Scientist: The target is the tRNA threonylcarbamoyladenosine biosynthesis protein TsaE from Eubacteriales: MIGNNIGRNAKPDDVICLVGDLGVGKTIITKGIAEALRINENITSPTFTIVNEYEGVNLNLYHFDTYRIVDENEMWEIGFEEYLYKKGICVIEWADTIKNLIPKNSIWIYIEKDLSKGEEYRKITIEN

The starting nanobody, numbered sequentially along its chain, is: EVQLVESGGGLVQAGGSLRLSCVASGITISNNILAWYRQPPGNERDWVATILATLTFYADSVKGRFTVSRDNAKNTLYLQMNSLEPEDTATYYCWDLLRDIWGQGTLVTVSS

Predicted structure:
Amino acid sequence: MIGNNIGRNAKPDDVICLVGDLGVGKTIITKGIAEALRINENITSPTFTIVNEYEGVNLNLYHFDTYRIVDENEMWEIGFEEYLYKKGICVIEWADTIKNLIPKNSIWIYIEKDLSKGEEYRKITIEN
Amino acid sequence: EVQLVESGGGLVQAGGSLRLSCVASGITISNNILAWYRQPPGNERDWVATILATLTFYADSVKGRFTVSRDNAKNTLYLQMNSLEPEDTATYYCWDLLRDIWGQGTLVTVSS
């Protein structure tokens, strides 16, 4: 099938990195992933706790907000490396602040506004 | 102006197959997060599948039978539905998650 792109199933230990300014839609994307994992709880950015854990039907969600991280030792204190292998999906808002700690095979989603194209416009760039 | 238009629905016997299409305009399919939902008669919309970057997520009720794919040249999202069951009878909708935009839907009826 020339031109067809069949994606792959999400699997344990997948890491999804969301980068973009405040209000571009990072948490909206996280809520969409949570719905796909059949998580029944309200999703909020974990600004103070750095991580929130959610139990899904088959896969858990580990939702990070790393906006306030200035020293990678803060990530060690919450056991970040352990989460990468807990057989859930990690969704990391502001992941560029801890880029050195992110696995090479992680998915990076960059979300940008461009007000010259309207307030609802979003440019999305995806890197694997 | 972002628009999503679904097509490919119809009547099919149980065990059969259908491929639904969602043609997008105003966005690029490959650079967006899109989902399929369905609404069985008299019921609420149920999530079916999501494609995010190269990742796909499926509802347990459709895993192994349904496949989401994209055709970037045609700016079209597909839902290949195999081994259809009467419980799959519904109106199927394409959804742009970030913009909260729905298509108009396409009806699938699976007969016994």
């Amino acid at each position: 099938m020339i031109g067809n792109n069949i994606g792959r199933n999400a699997k344990p230990d997948d890491v999804i990195c969301l980068v973009g300014d405040l209000g571009v839609g990072k948490t909206i994307i996280t809520k969409g992933i949570a719905e796909a994992l059949r998580i029944n709880e309200n999703i909020t950015s974990p600004t103070f706790t750095i991580v929130n854990e959610y139990e899904g039907v088959n896969l858990n969600l580990y939702h990070f907000d790393t906006y306030r991280i200035v020293d990678e030792n803060e990530m060690w204190e919450i056991g970040f490396e352990e989460y990468l292998y807990k057989k859930g999906i990690c969704v990391i808002e502001w992941a560029d602040t801890i880029k050195n700690l992110i696995p090479k095979n992680s998915i990076w989603i960059y979300i940008e506004k461009d007000l010259s194209k309207g307030e609802e416009y979003r440019k999305i760039t995806i890197e694997n | 102006e972002v628009q999503l238009v679904e097509s490919g629905g119809g009547l099919v016997q149980a065990g059969g197959s259908l491929r639904l299409s969602c043609v997008a305009s105003g966005i690029t399919i490959s650079n967006n997060i899109l989902a399929w939902y369905r609404q069985p008669p008299g019921n609420e919309r149920d999530w079916v599948a999501t494609i995010l970057a190269t990742l796909t997520f499926y509802a347990d009720s459709v895993k192994g039978r349904f496949t989401v794919s994209r055709d970037n040249a045609k700016n079209t999202l597909y839902l290949q539905m195999n081994s259809l069951e009467p419980e799959d009878t519904a109106t199927y909708y394409c959804w742009d998650l970030l913009r909260d935009i729905w298509g108009q839907g396409t009806l699938v009826t699976v007969s016994s």

All structures and outcomes here come from computational prediction, not measurement. What does L98R in CDR3 do?

Colleague: It is predicted to destabilize the complex severely. The binder's Leu98 rests against the target's Gly25, Ile28, Ile29, Arg122 and Ile124, and with arginine there is no reliable binding pose. A positive charge probably sits badly among those isoleucines and beside another arginine.

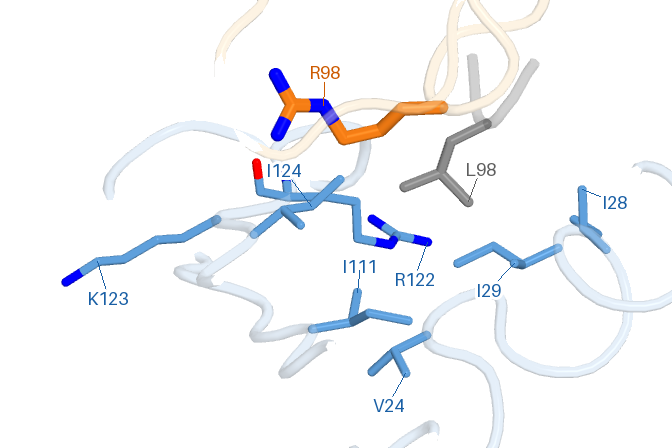
L98R overlaid on the earlier pose near target Ile28, Ile29, Arg122 and Ile124, with the old side chain gray, the new one orange and target residues blue. Here and below, any dashes link polar atoms that lie close in one sampled model; the description keeps to bonds found in a majority of the models.

Scientist: What about L55W in CDR2?

Colleague: That is expected to hurt badly. Leu55 nestles among the target's Arg8, Asp14, Ile16 and Ile107, whereas the mutant cannot be placed with confidence. Tryptophan is also hydrophobic, so its bulk and shape are the likelier problem.

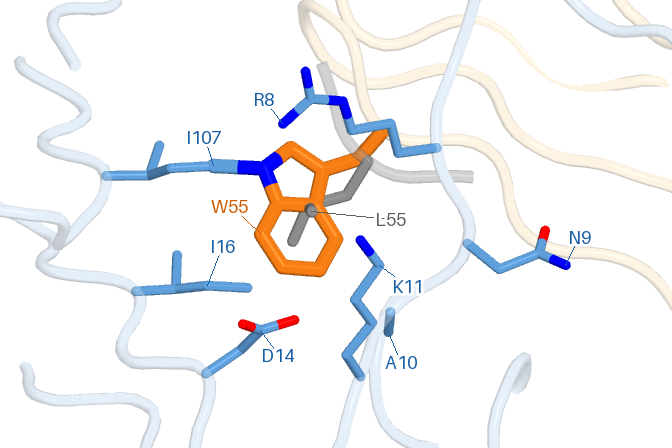
L55W with target Arg8, Asp14, Ile16 and Ile107.

Scientist: And Y58P, further along CDR2?

Colleague: The calculation disfavors it. Proline touches the target's Asn9 just as tyrosine does, but the neighboring binder residue, Phe57, loses contact with target Leu37. Proline's constrained backbone may shift this stretch of the binder.

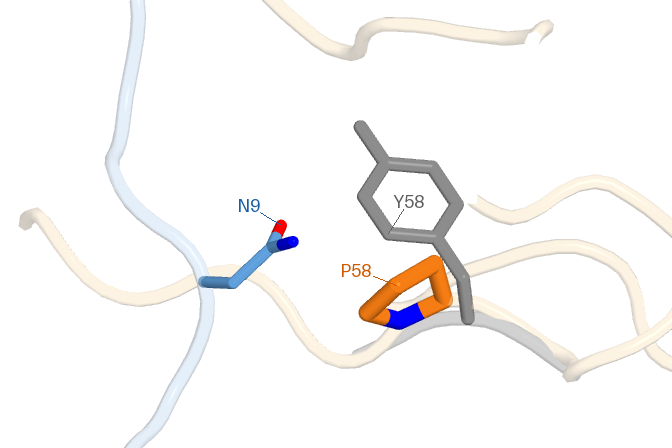
Y58P beside target Asn9.

Scientist: How does F57Y fare?

Colleague: It is predicted to be highly deleterious. Phe57 lies against the target's Ala10, Ile33, Ala36, Leu37 and Ile89, and adding just a hydroxyl leaves the pose uncertain. That nonpolar pocket presumably offers the hydroxyl neither room nor a hydrogen-bond partner.

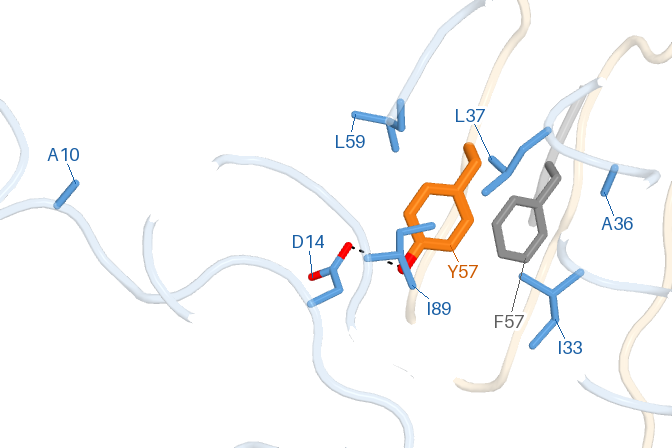
F57Y among target Ala10, Ile33, Ala36, Leu37 and Ile89.

Scientist: What happens with L52P, also in CDR2?

Colleague: The calculation strongly disfavors it. Leu52 reaches the target's Ile16, Ile33 and Ile109, while the proline mutant has no convincing pose. Proline probably falls short of that hydrophobic cluster and may also distort the loop.

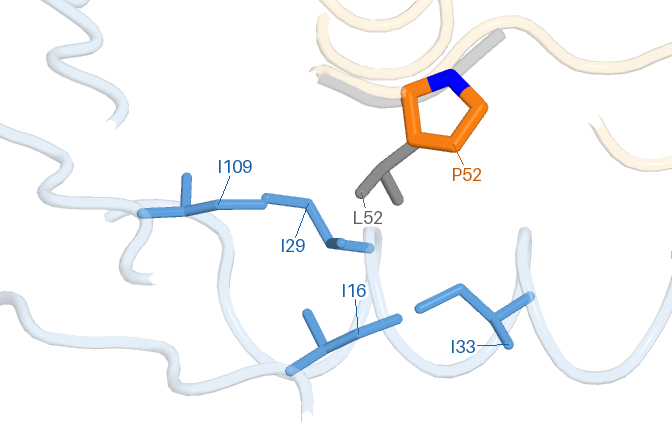
L52P overlaid on the earlier pose, with target Ile16, Ile33 and Ile109.

Scientist: What about I33A in the binder's CDR1?

Colleague: It is expected to hurt a great deal. The binder's Ile33 leans on the target's Ile29, and with alanine no dependable pose emerges. A lone methyl group may leave too much empty space there.

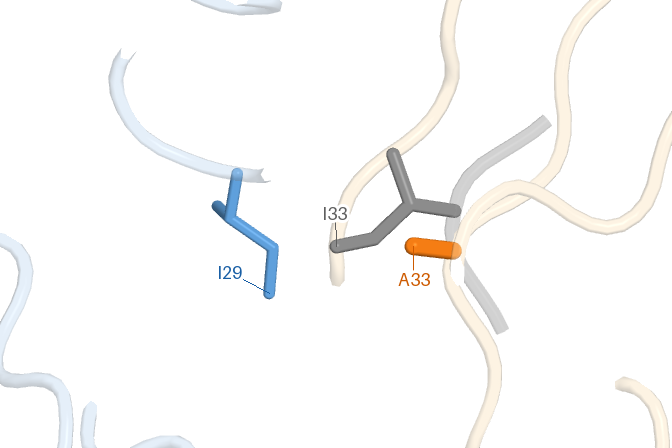
I33A next to target Ile29.

Scientist: And L98T, back in CDR3?

Colleague: This is predicted to destabilize the complex sharply, with no trustworthy pose to replace leucine's packing around target Ile28, Ile29 and Ile124. Both long, charged arginine and short, polar threonine fare poorly, which suggests that the site needs a sizeable nonpolar side chain.

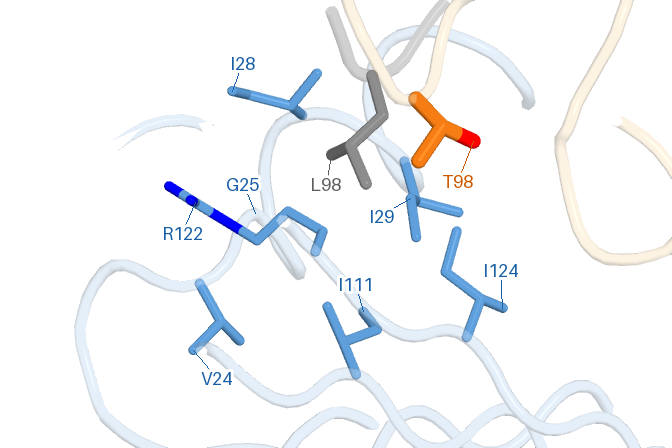
L98T overlaid on the earlier pose, with target Ile28, Ile29, Arg122 and Ile124.

Scientist: What does L55E do?

Colleague: It is strongly disfavored by the calculation, and the binder's placement becomes uncertain. Although the target's Arg8 is nearby, glutamate in leucine's place would bring a negative charge against target Ile16, Ile107 and the like-charged Asp14, which is probably costly.

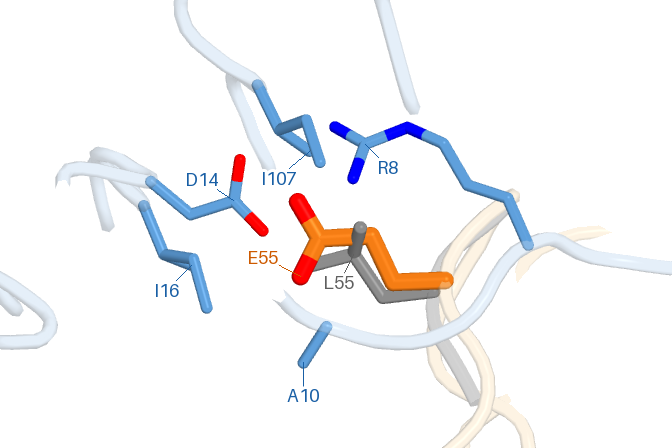
L55E overlaid on the earlier pose, with target Arg8, Asp14, Ile16 and Ile107.

Scientist: How about T54V in CDR2?

Colleague: That is predicted to stabilize the complex. Valine keeps threonine's backbone hydrogen bond with the target's Arg8 and adds packing against target Ile107 and Asn128. The binder's framework Trp47 also picks up target Arg38. Trading a hydroxyl for a methyl preserves the branched shape and likely suits the neighboring isoleucine better. This mutant becomes the template.

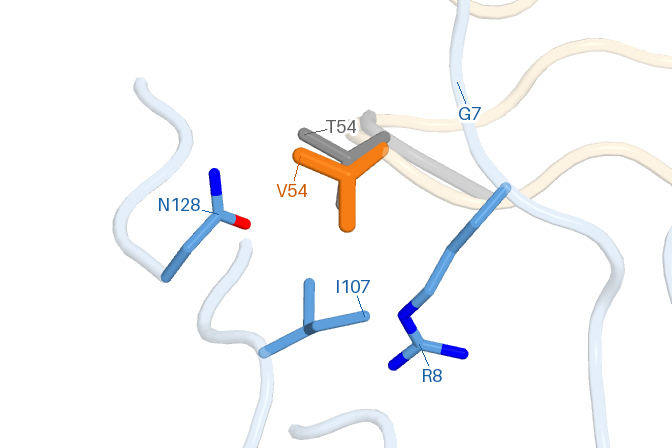
T54V with target Arg8, Ile107 and Asn128.

Scientist: On that template, what about I33Q in CDR1 together with A53D in CDR2?

Colleague: The pair is predicted to be very deleterious. The binder's Ile33 and Ala53 touch target Ile29 and Ile126, respectively, and the mutant has no clear pose. Each substitution puts a polar group against an isoleucine, so either or both could be responsible.

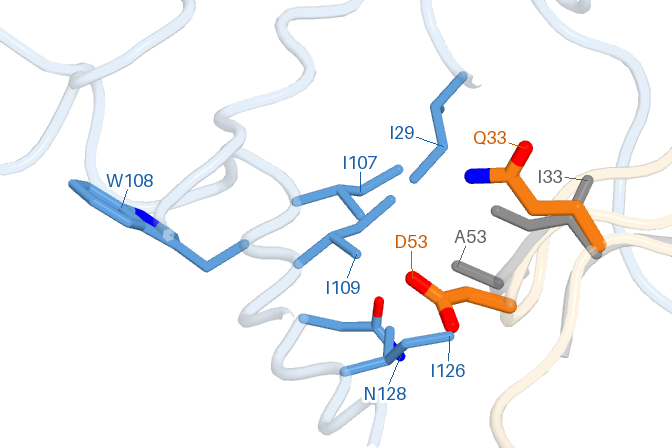
I33Q and A53D overlaid on the earlier pose, with target Ile29 and Ile126.

Scientist: And L55M?

Colleague: It is expected to hurt substantially. In the template, Leu55 contacts the target's Arg8, Ala10, Ile16 and Ile107. Methionine keeps these except Arg8, which it swaps for Asp14, and binder Trp47 loses target Arg38. Such modest changes do not explain so large a penalty, though leucine's branched shape may matter.

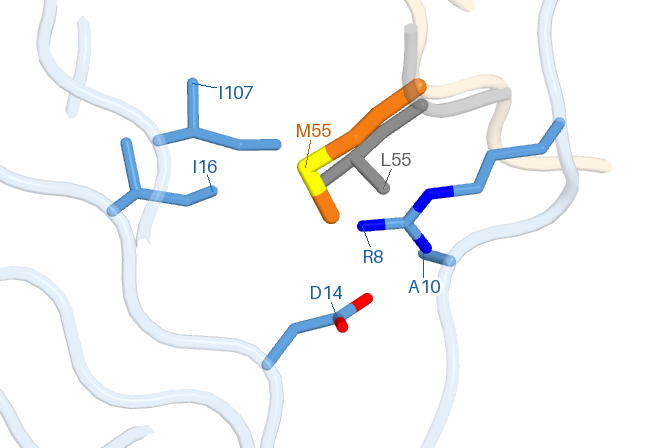
L55M with target Arg8, Ala10, Asp14, Ile16 and Ile107.

Scientist: What comes of combining I33L and L55F?

Colleague: Together they are predicted to destabilize the complex greatly. The template's packing, binder Ile33 on target Ile29 and binder Leu55 on target Ile16 and Ile107, gives way to an unreliable pose. Both substitutions stay hydrophobic, so shape is the likely issue, but their effects cannot be separated.

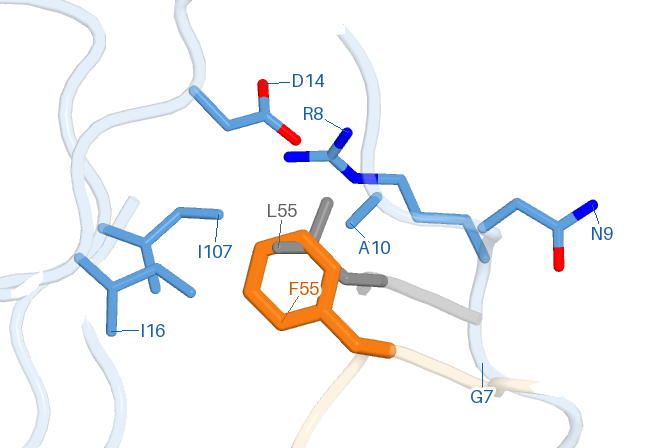
L55F with target Arg8, Ala10, Ile16 and Ile107.

Scientist: What about L55V?

Colleague: It is disfavored by the calculation. Valine keeps the target's Arg8, Ala10 and Ile107 but no longer reaches Ile16. The binder's Thr56 also loses hydrogen bonds to the backbone of target Arg8 and Asn9, and binder Trp47 loses target Arg38. With larger, smaller, unbranched and charged replacements all faring worse, the site seems closely fitted to leucine.

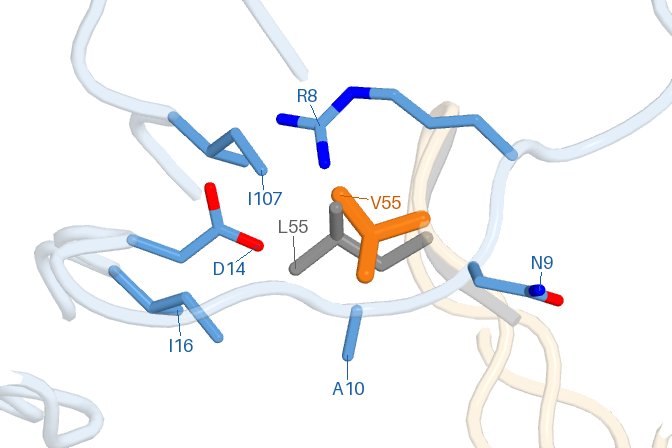
L55V with target Arg8, Ala10, Ile16 and Ile107.

Scientist: How do T56M and Y58W do together in CDR2?

Colleague: They are expected to help. Met56 keeps the backbone hydrogen bonds with the target's Arg8 and Ala10. It gives up threonine's side-chain hydrogen bonds and contact with target Gly7, and lies against target Ile6 and Arg8 instead. Trp58 forms a hydrogen bond with target Asn9, which tyrosine merely touches.

Nearby, the binder's Ile51, Val68 and Arg70 take over from Ser69 in contacting target Ile6. Binder Leu55 loses target Arg8, and binder Arg70 loses its backbone bond to target Asn5. Better burial of Ile6 and the new bond to Asn9 could both contribute, so neither substitution gets sole credit. Both join T54V in the template.

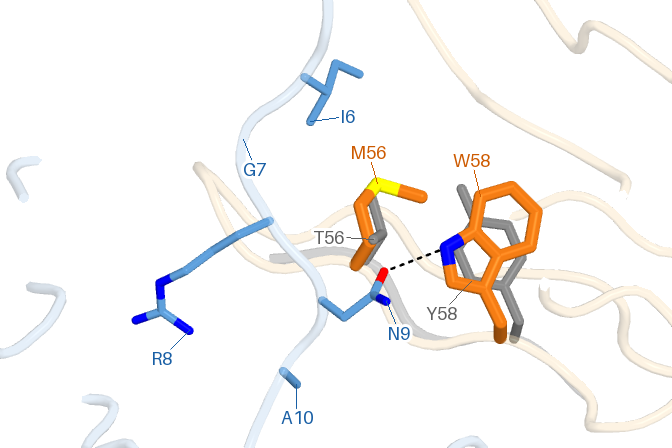
T56M and Y58W along target Ile6, Gly7, Arg8, Asn9 and Ala10.

Scientist: What is the effect of I33P in CDR1?

Colleague: It is predicted to be neutral. Proline keeps isoleucine's contact with the target's Ile29. The binder's Asn31 gains a hydrogen bond to the backbone of target Ile124, and binder Leu52 and Leu55 gain target Ile29 and Arg8, respectively, without a net benefit. Proline's ring may supply nonpolar surface that alanine lacks. The template keeps isoleucine.

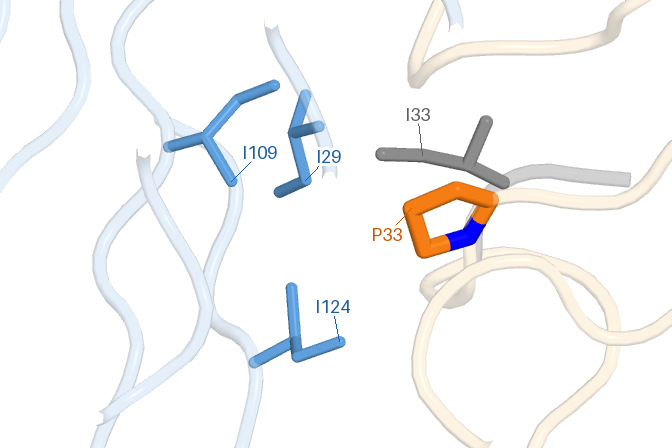
I33P with target Ile29, Ile109 and Ile124.

Scientist: And F57L?

Colleague: That substitution is predicted to be deleterious. Leucine still touches the target's Ala10 and Ala36 but misses its Ile33 and Leu37. Binder Met56 gains target Gly7, while binder Ile51, Met56 and Val68 all lose target Ile6. Taken with tyrosine, this suggests that the pocket needs phenylalanine's reach without an added polar group.

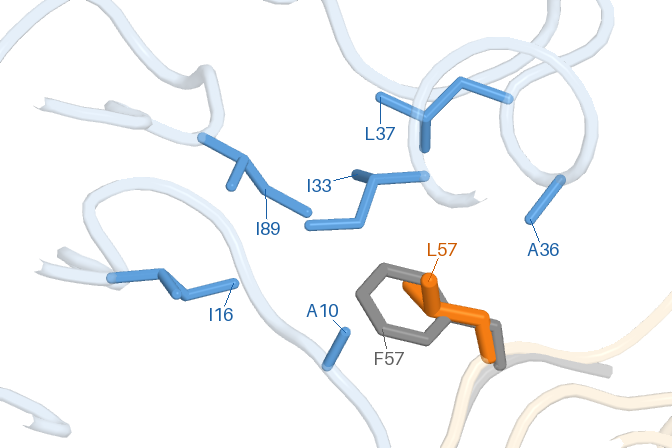
F57L with target Ala10, Ile33, Ala36 and Leu37.

Scientist: What does N31H in CDR1 do?

Colleague: The calculation favors it. Asn31 only grazes the target's Ile124 and Ile126, whereas histidine settles against target Thr125 and Ile126 and forms a hydrogen bond to the Ile126 backbone. Binder Leu52 also gains target Ile107, though binder Ile51 loses target Ile6. A ring that can both pack and hydrogen-bond seems well suited to this target strand. N31H is added to the template.

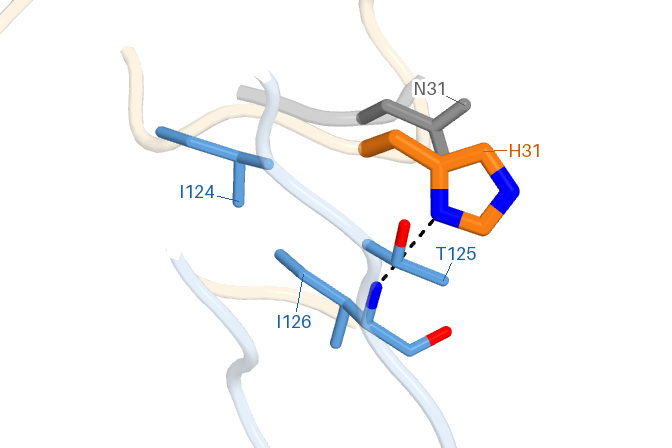
N31H beside target Ile124, Thr125 and Ile126.

Scientist: How about T50N in CDR2?

Colleague: It is expected to hurt severely. Thr50 just brushes the target's Ala36, yet the asparagine mutant has no credible pose. That faint contact does not explain the result, although a longer polar side chain might crowd the target helix or disturb CDR2.

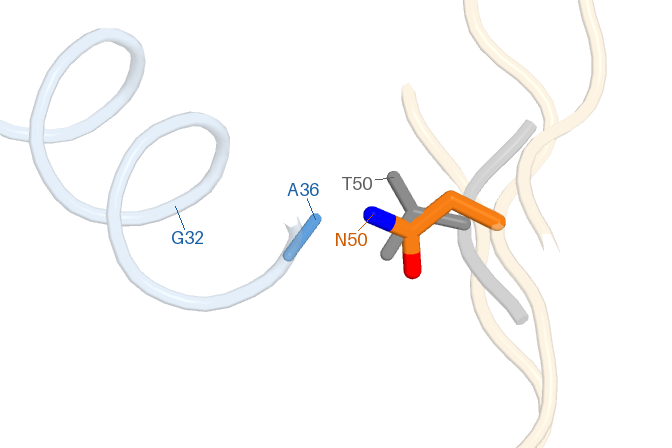
T50N overlaid on the earlier pose, with target Gly32 and Ala36.

Scientist: Which design comes out best overall?

Colleague: The template carrying N31H, T54V, T56M and Y58W. It is predicted to be far better than the starting nanobody, with a confidently modelled interface. Its sequence is: EVQLVESGGGLVQAGGSLRLSCVASGITISHNILAWYRQPPGNERDWVATILAVLMFWADSVKGRFTVSRDNAKNTLYLQMNSLEPEDTATYYCWDLLRDIWGQGTLVTVSS

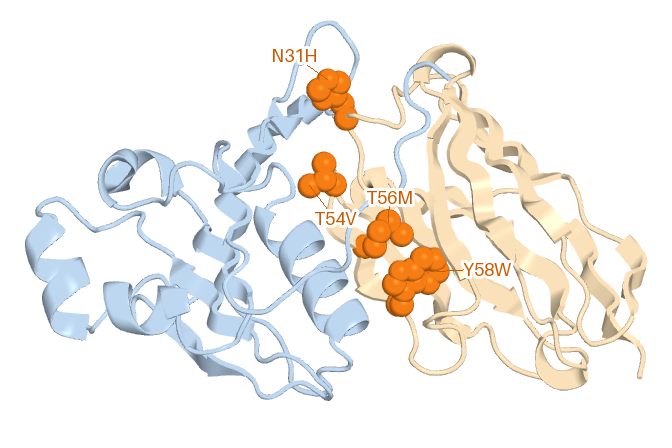
The whole final complex, with the target pale blue, the binder pale orange and the side chains that differ from the start as orange spheres.

Scientist: So what does this target want from a binder?

Colleague: The predictions favor a closely fitted hydrophobic core. That means binder Leu52 against target Ile33, Ile107 and Ile109, Leu55 against target Ile16 and Ile107, and Phe57 against target Ile33, Ala36 and Leu37. It also means Leu98 between target Ile28 and Ile124, and isoleucine or proline at binder position 33, facing target Ile29.

Around that core, they favor backbone hydrogen bonds from binder positions 54 and 56 to target Arg8 and Ala10. Valine suits position 54, although its extra packing does not persist in the final model. Met56 is favored as a pair with Trp58, which hydrogen-bonds to target Asn9, and His31 provides packing and a hydrogen bond at target Ile126.

They argue against charged or polar side chains at binder positions 55, 57 and 98, proline at 52 or 58, alanine at 33 and asparagine at 50. Even the hydrophobic replacements tried at 55 and 57 are disfavored, so the core appears to need the right shape as well as the right chemistry.